# Editing a minibinder against an SRPBCC family protein

The target is an SRPBCC family protein from Actinomycetes.

Target sequence: MSFFSSSSNGGPGDGGAAAGAARGEEAWDGGPVDGAEVTRTAAAPPAAVWAVLADGWLYANWVVGASRIRDVDASWPQSGARIHHSVGVWPALIDDSTRVLAAVTERELVLQARAWPAGEAVVRIVLEPESGGRTILRMTEDAAAGPGRVIPHPVRQALIVPRNRESLLRLCLLAQGRPDDLLDPARRRGELR

Starting minibinder: SEEERERRKRELFVALIFQRSPEFRRRFRESGMSAEEYLEKHLDELPPESLERLRARVEEAFA

Predicted structure:
Amino acid sequence: MSFFSSSSNGGPGDGGAAAGAARGEEAWDGGPVDGAEVTRTAAAPPAAVWAVLADGWLYANWVVGASRIRDVDASWPQSGARIHHSVGVWPALIDDSTRVLAAVTERELVLQARAWPAGEAVVRIVLEPESGGRTILRMTEDAAAGPGRVIPHPVRQALIVPRNRESLLRLCLLAQGRPDDLLDPARRRGELR
Amino acid sequence: SEEERERRKRELFVALIFQRSPEFRRRFRESGMSAEEYLEKHLDELPPESLERLRARVEEAFA
Repeated sequence: MSFFSSSSNGGPGDGGAAAGAARGEEAWDGGPVDGAEVTRTAAAPPAAVWAVLADGWLYANWVVGASRIRDVDASWPQSGARIHHSVGVWPALIDDSTRVLAAVTERELVLQARAWPAGEAVVRIVLEPESGGRTILRMTEDAAAGPGRVIPHPVRQALIVPRNRESLLRLCLLAQGRPDDLLDPARRRGELR
Repeated sequence: SEEERERRKRELFVALIFQRSPEFRRRFRESGMSAEEYLEKHLDELPPESLERLRARVEEAFA
């Protein structure tokens, strides 16, 4: 769905200005996202799920429709940190970003994603520990600003929900991976260095 | 569709590889290739037993 649905100006010369955080607050009031909740249980503890969320370079690999990642802020996933995308085809590339609105380690991640043609969406992912080393994941998303809010809520939710079911499937499978499954021969058991 | 399902399987397989080999992911990123092209050229650099386990997980997820 969404390579072409991520678009924004990343802002030139962004020297870490706090202005970005203020904008995120206008799009999201700190409450629940008004969307159908997608739920999936991971056979992995909250720490393992969080490790996937904390690796911003994996974002495009589990979030269905995410644009190619150009860079990830070193502070990701702390509040205010960004993933920087490239959207489009050369020479019509547009810089775009996804920003953390709130993060509570191993419990909650709230993101502001820029998505053409909808503009902005807020995505909320909640992690609930469950017995047996499992985690219940709950994900909600809706358009928060821009032209996507003109689309009636049930219609945009019918497009969002299936995409997010797939994203949660991918997130769970990534989190359920075992640490001893190293695939990089250069890193396996420190054999090269 | 079947074509869409196979595409989703390939995308998940790539995701699992990139999660488990950050160095492979970094080299892919620096190559400028598509993920499909890069894997075709470089997948044999990875341990085959581990790749078989990842492939099995992908198939199980779509069963």

Every structure and outcome here is a computed view of the interface, not a laboratory measurement.

## 1. R27F+E45L

Would R27F+E45L cost the binder its grip? Yes, the predicted grip loosens sharply compared with the parent, the design being edited.

The binder's R27, in helix 2, has no lasting target contact, and its E45, in helix 3, only grazes the target's P185. With both charges replaced by hydrophobic groups, the binder cannot be placed reliably. Such marginal contacts do not explain the drop. Both edits are discarded.

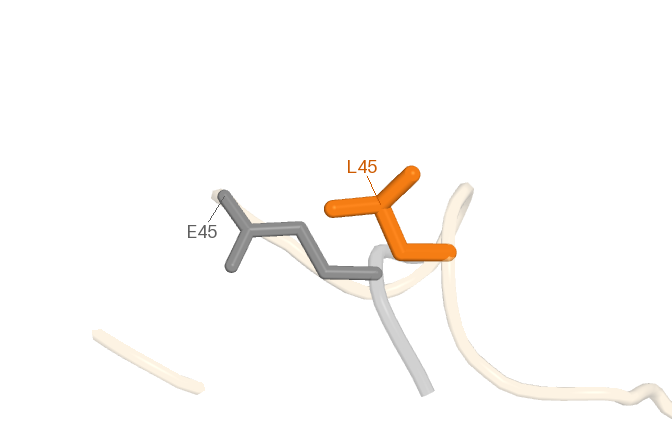
E45L on the parent's pose, with the old side chain gray and the new one orange; target residues, blue in these close-ups, are too distant to appear. In every panel, a dashed line is a polar contact in that particular model; the text goes by what most predictions agree on, which may be fewer bonds.

## 2. A15E+R20N

What does A15E+R20N do to recognition of the target? Predicted recognition suffers badly.

In the parent's helix 1, A15 rests against the target's N61 and R20 against its G177. The variant has no dependable pose. A charged glutamate may be too bulky for alanine's spot, or asparagine too short to replace arginine, but the pair cannot be separated. The parent stays.

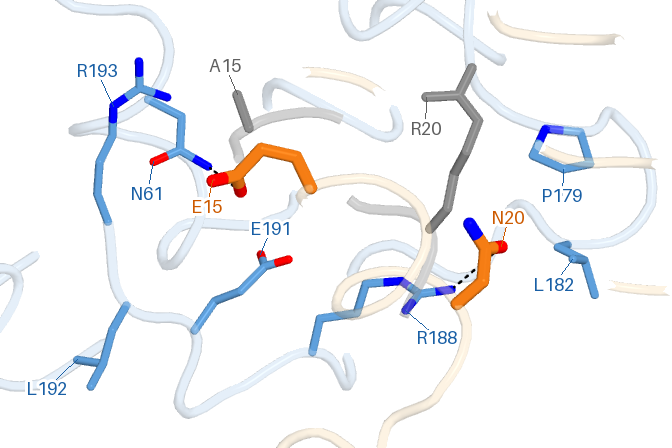
A15E+R20N, with target residues including N61, P179 and L182.

## 3. F24K

Does F24K match, exceed or fall short of the parent's binding? It is predicted to fall short.

Neither residue at this helix 2 position holds a target contact, yet the pose shifts. The binder's E11 loses its salt bridge to the target's R170, L12 slides from R170 toward L174, and Q19 leaves L58. New hydrogen bonds to the target's A66 and N61 apparently fail to compensate. The phenylalanine may support the binder's own fold, and it stays.

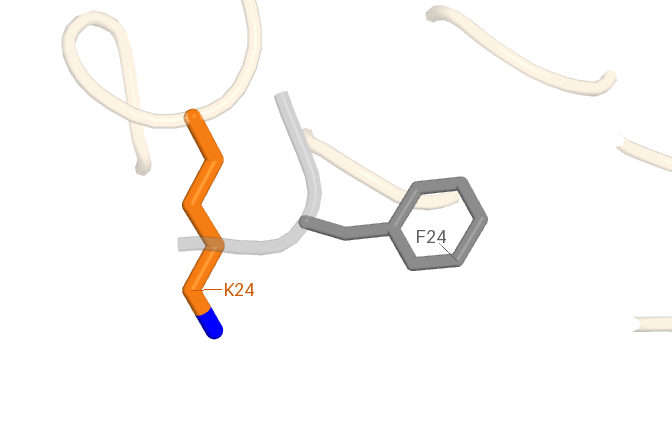
F24K, with the old binder laid onto the new pose and no target residue near enough to draw.

## 4. E23D+F28M

If E23D+F28M were made, would the grip weaken? Yes, it is expected to weaken greatly.

In helix 2, E23 lies against the target's D184, while F28 just brushes its R68. The edits shorten an acid and remove an aromatic ring, leaving the binder's placement uncertain. Lost reach or poorer packing could be responsible. Neither edit is kept.

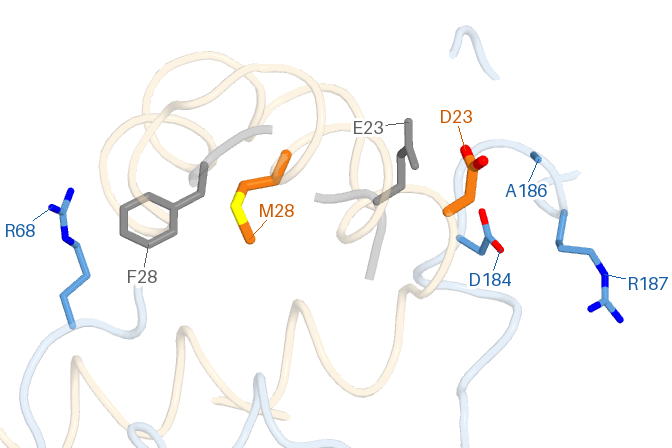
E23D+F28M, with the target's R68, D184, A186 and R187.

## 5. E11Q+A15G

How does E11Q+A15G affect recognition? Modelled recognition improves.

In helix 1, E11 had a salt bridge to the target's R170. Neutral Q11 hydrogen-bonds to it instead, and its backbone bonds to the target's N61. Where A15 leaned on N61, G15 only skims L58, N61 and L174.

The binder's L12 now meets the target's L174 and its F18 meets L58, although its R8 comes close to the like-charged R170. Removing a methyl group may let the helix settle against these leucines, but neither edit is tested alone. Both enter the parent.

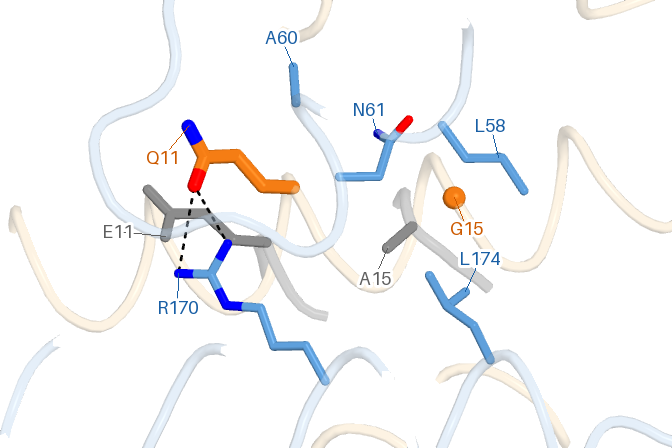
E11Q+A15G, with the target's L58, A60, N61, R170 and L174.

## 6. Q19R

Does Q19R bind as well as the parent, better or worse? Better, according to the prediction.

Q19, in helix 1, already touches the target's L58 and L174 and hydrogen-bonds to the L174 backbone. R19 keeps all this and reaches V52, while the binder's L16 picks up the target's L173. Arginine probably suits the site because its long, slim stem can lie along hydrophobic groups while it still donates a hydrogen bond. The edit is carried forward.

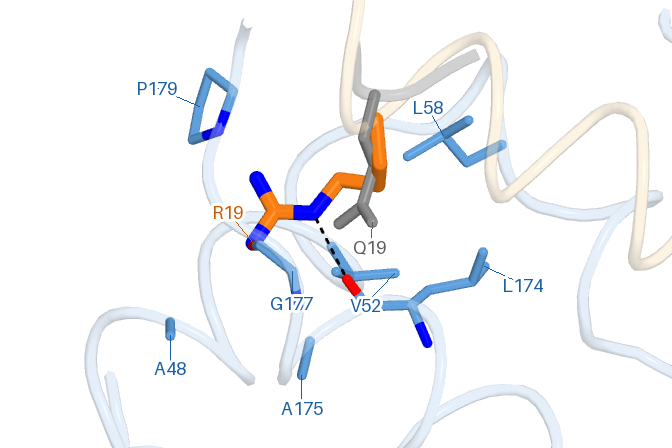
Q19R, with target residues including V52, L58 and L174.

## 7. R25F+F28W

Would the binder lose its hold with R25F+F28W? No, the predicted hold tightens.

In helix 2, R25 formed a salt bridge with the target's D55, and F28 had no regular partner. Now F25 lies across the target's D55, W57 and L58, and W28 joins it against W57. The binder's S21 and P22 also engage the target's D184, S21 through a hydrogen bond.

Covering the tryptophan and leucine with rings plausibly outweighs the lost salt bridge, though the credit belongs to the pair. Both edits join the parent.

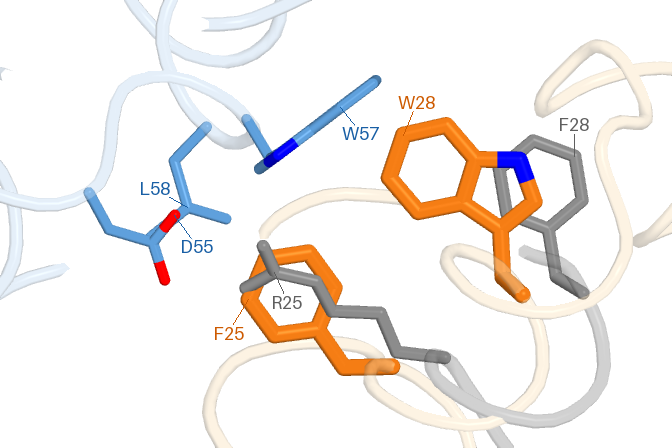
R25F+F28W, with the target's D55, W57 and L58.

## 8. R8Q+F62G

What happens to recognition with R8Q+F62G? It is predicted to deteriorate severely.

R8, in helix 1, makes a salt bridge with the target's E166, and F62, in helix 4, rests against the same residue. Q8 contacts only R170, and G62 holds on to nothing. The binder's E4 also leaves the target's V89, and S21 leaves D184.

Abandoning E166 seems to cost more than is gained by removing a positive charge beside R170, or by a new contact between the binder's P47 and the target's L182. The parent stands.

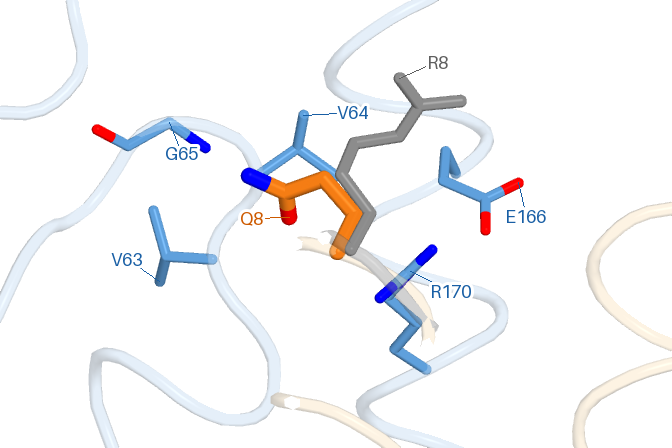
R8Q, with target residues including V64, E166 and R170.

## 9. R7N+F62K

Does R7N+F62K retain the parent's binding? No, its computed binding falls far short.

R7, in helix 1, lies against the target's loop residue W90, and F62 against its E166. Lysine could in principle pair with that glutamate, but no trustworthy pose emerges. Asparagine may be too short for W90. This is also another large setback involving F62, though again with a companion edit. Both are dropped.

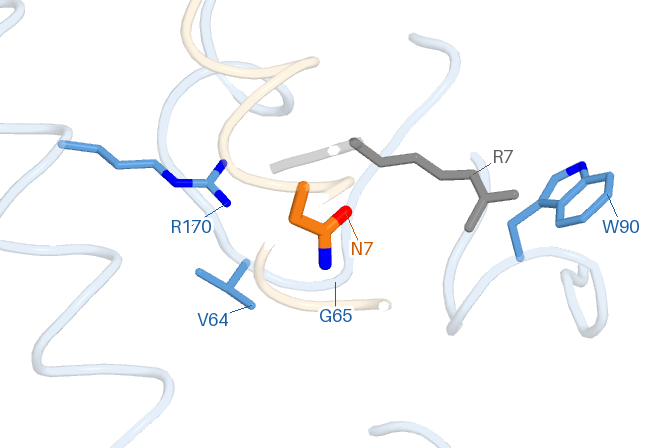
R7N on the parent's pose, with the target's V64, G65, W90 and R170.

## 10. Q11N+R19Y

Would Q11N+R19Y loosen the grip? Yes, by a wide predicted margin.

The shorter N11 keeps the backbone bond to the target's N61 but loses Q11's hydrogen bonds to R170 and the A66 backbone. Y19 adds L58 and P179 to arginine's contacts, yet gives up the bond to the L174 backbone. The binder's L12 and L16 both leave the target's L173, and E4 leaves V89.

The extra ring contacts appear a poor exchange for these losses. The parent is unchanged.

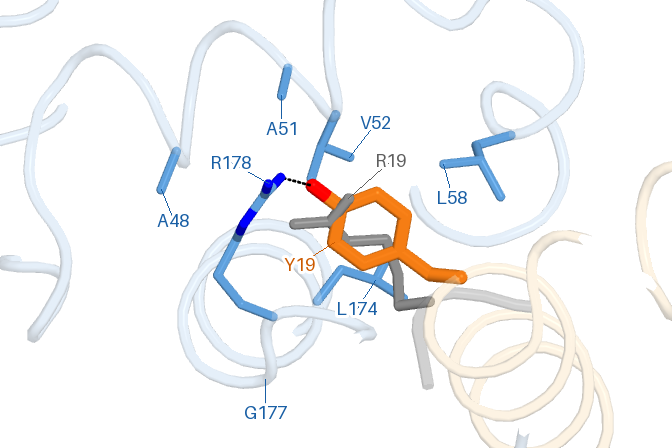
R19Y, with target residues including V52, L58 and L174.

## 11. E23F

How well does the binder recognize the target after E23F? Far less well, the prediction suggests.

In the current parent, E23 of helix 2 forms a salt bridge with the target's R189, hydrogen-bonds to the A186 backbone and lies against P185 and A186. Its own backbone bonds to the target's D184. Phenylalanine can make neither side-chain bond, which probably explains why the pose becomes unreliable.

Aspartate also fared poorly here, albeit alongside another edit, so length may matter as well as charge. E23 stays.

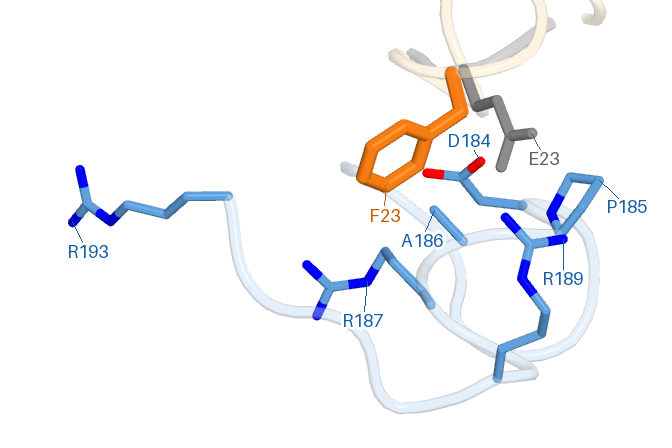
E23F on the parent's pose, with target residues including D184, A186 and R189.

## 12. E4M+P47M

Where does E4M+P47M stand against the parent? Its predicted binding is much weaker.

E4, in helix 1, touches the target's V89, and P47, in a binder loop, sits against the target's L183 and R188. Methionine might seem suitable beside valine or leucine, but the variant finds no convincing placement. Proline's rigidity may hold that loop in shape, although E4M could equally be responsible. Neither is adopted.

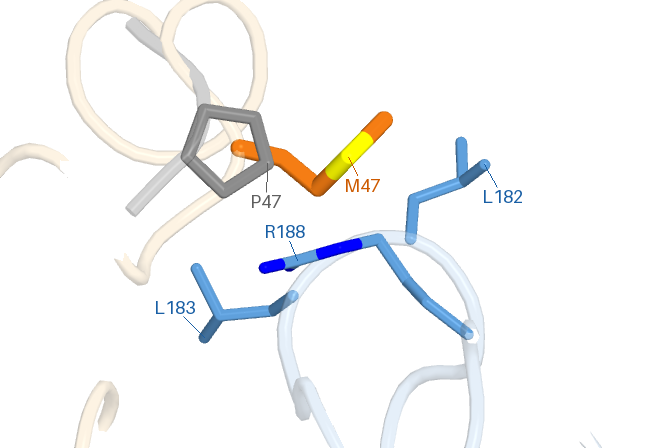
P47M on the parent's pose, with the target's L182, L183 and R188.

## 13. Q11E+F25K

Would Q11E+F25K make the binder slip? No, its expected grip stays about the same.

E11 trades glutamine's side-chain hydrogen bonds for a salt bridge with the target's R170. K25 gives up phenylalanine's contact with the target's W57, but keeps L58 and forms a salt bridge with D55. The binder's E4 and S21 lose their contacts with V89 and D184.

Charge pairing seems to offset the losses, suggesting both positions allow alternatives, though one edit could mask the other. The parent keeps Q11 and F25.

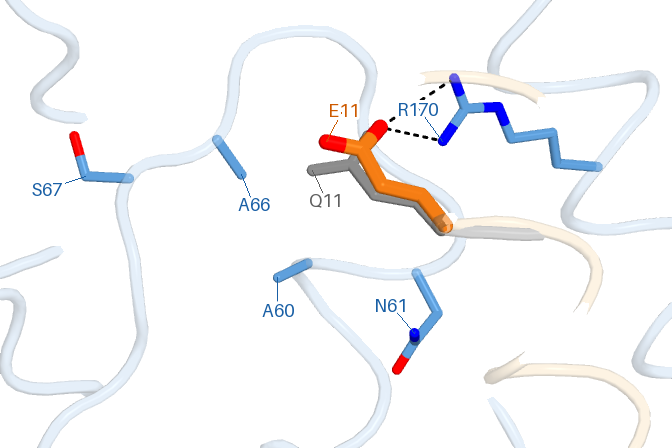
Q11E, with the target's A60, N61, A66, S67 and R170.

## 14. Q11L+R19W

What is the effect of Q11L+R19W on recognition? Predicted recognition drops steeply.

L11 retains the backbone bond to the target's N61, but its side chain cannot hydrogen-bond to A66 or R170. W19 spreads further than arginine, adding the target's A51, L58 and P179 and bonding to the backbones of both L174 and G177. Meanwhile, the binder's L16 leaves L173 and S21 leaves D184.

As with Q11N+R19Y, a richer set of contacts at position 19 is not enough. The missing bonds at position 11 may dominate, or the ring may displace its neighbors. Both edits are set aside.

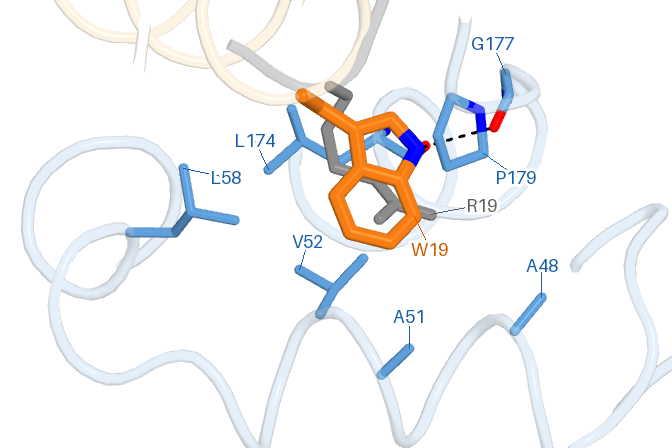
R19W, with target residues including A51, V52, L58, L174, G177 and P179.

## 15. R19E+R20H

Does R19E+R20H equal, beat or trail the parent? It trails far behind in predicted binding.

The parent's R19 rests on the target's V52 and L174. Its R20 touches L183 and holds D180 through a salt bridge and a backbone hydrogen bond. Neither E19 nor H20 keeps a stable contact, and the binder adopts a different pose.

Glutamate's side chain cannot donate a hydrogen bond to the L174 backbone, and histidine is shorter than arginine and mostly neutral, so both anchors plausibly fail. The arginines stay.

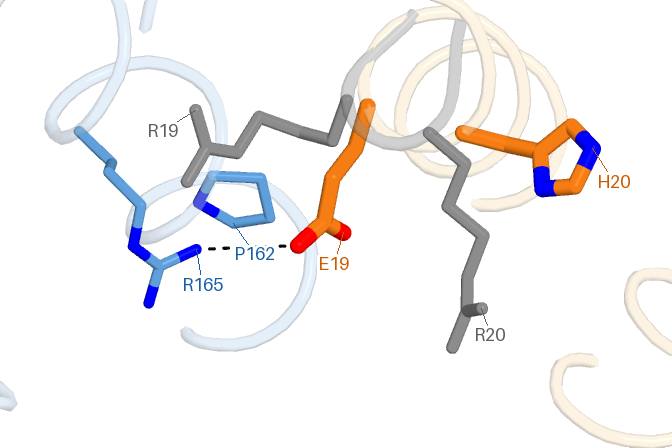
R19E+R20H, with the old binder laid onto the new pose and the target's P162 and R165 drawn.

## What this target wants

The best design comes from trial 7 and carries E11Q+A15G+Q19R+R25F+F28W. Its predicted binding is far better than the starting design's, and its interface is modelled with confidence.

Final sequence: SEEERERRKRQLFVGLIFRRSPEFFRRWRESGMSAEEYLEKHLDELPPESLERLRARVEEAFA

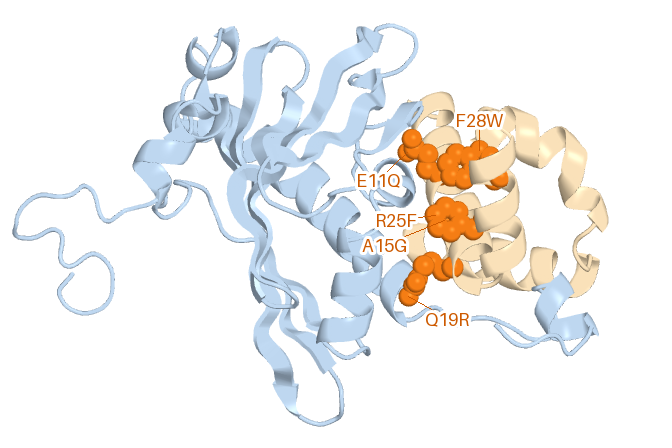
The final complex, with the target pale blue, the binder pale orange and the side chains that differ from the start as orange spheres.

Along binder helix 1, the predictions favor glutamine or glutamate at position 11 to engage the target's R170, with glycine at 15. The binder's L12, L16 and F18 cover the target's L173, L174 and L58. Position 19 does best with arginine, which combines hydrophobic reach with a bond to the L174 backbone.

In helix 2, they favor F25 and W28 together against the target's W57, though lysine at 25 appears workable alongside E11. Around the edges, they favor keeping the binder's R8 and F62 at the target's E166, R7 at W90, R20 at D180, E23 at R189 and P47 at L183.

The predictions disfavor F24K and E23F, each tested alone. On the weaker evidence of paired edits, they also disfavor shorter or nonpolar side chains at 11, rings or an acid at 19, glutamate at 15, and replacing R20 or F62. Even binder residues with little target contact deserve caution.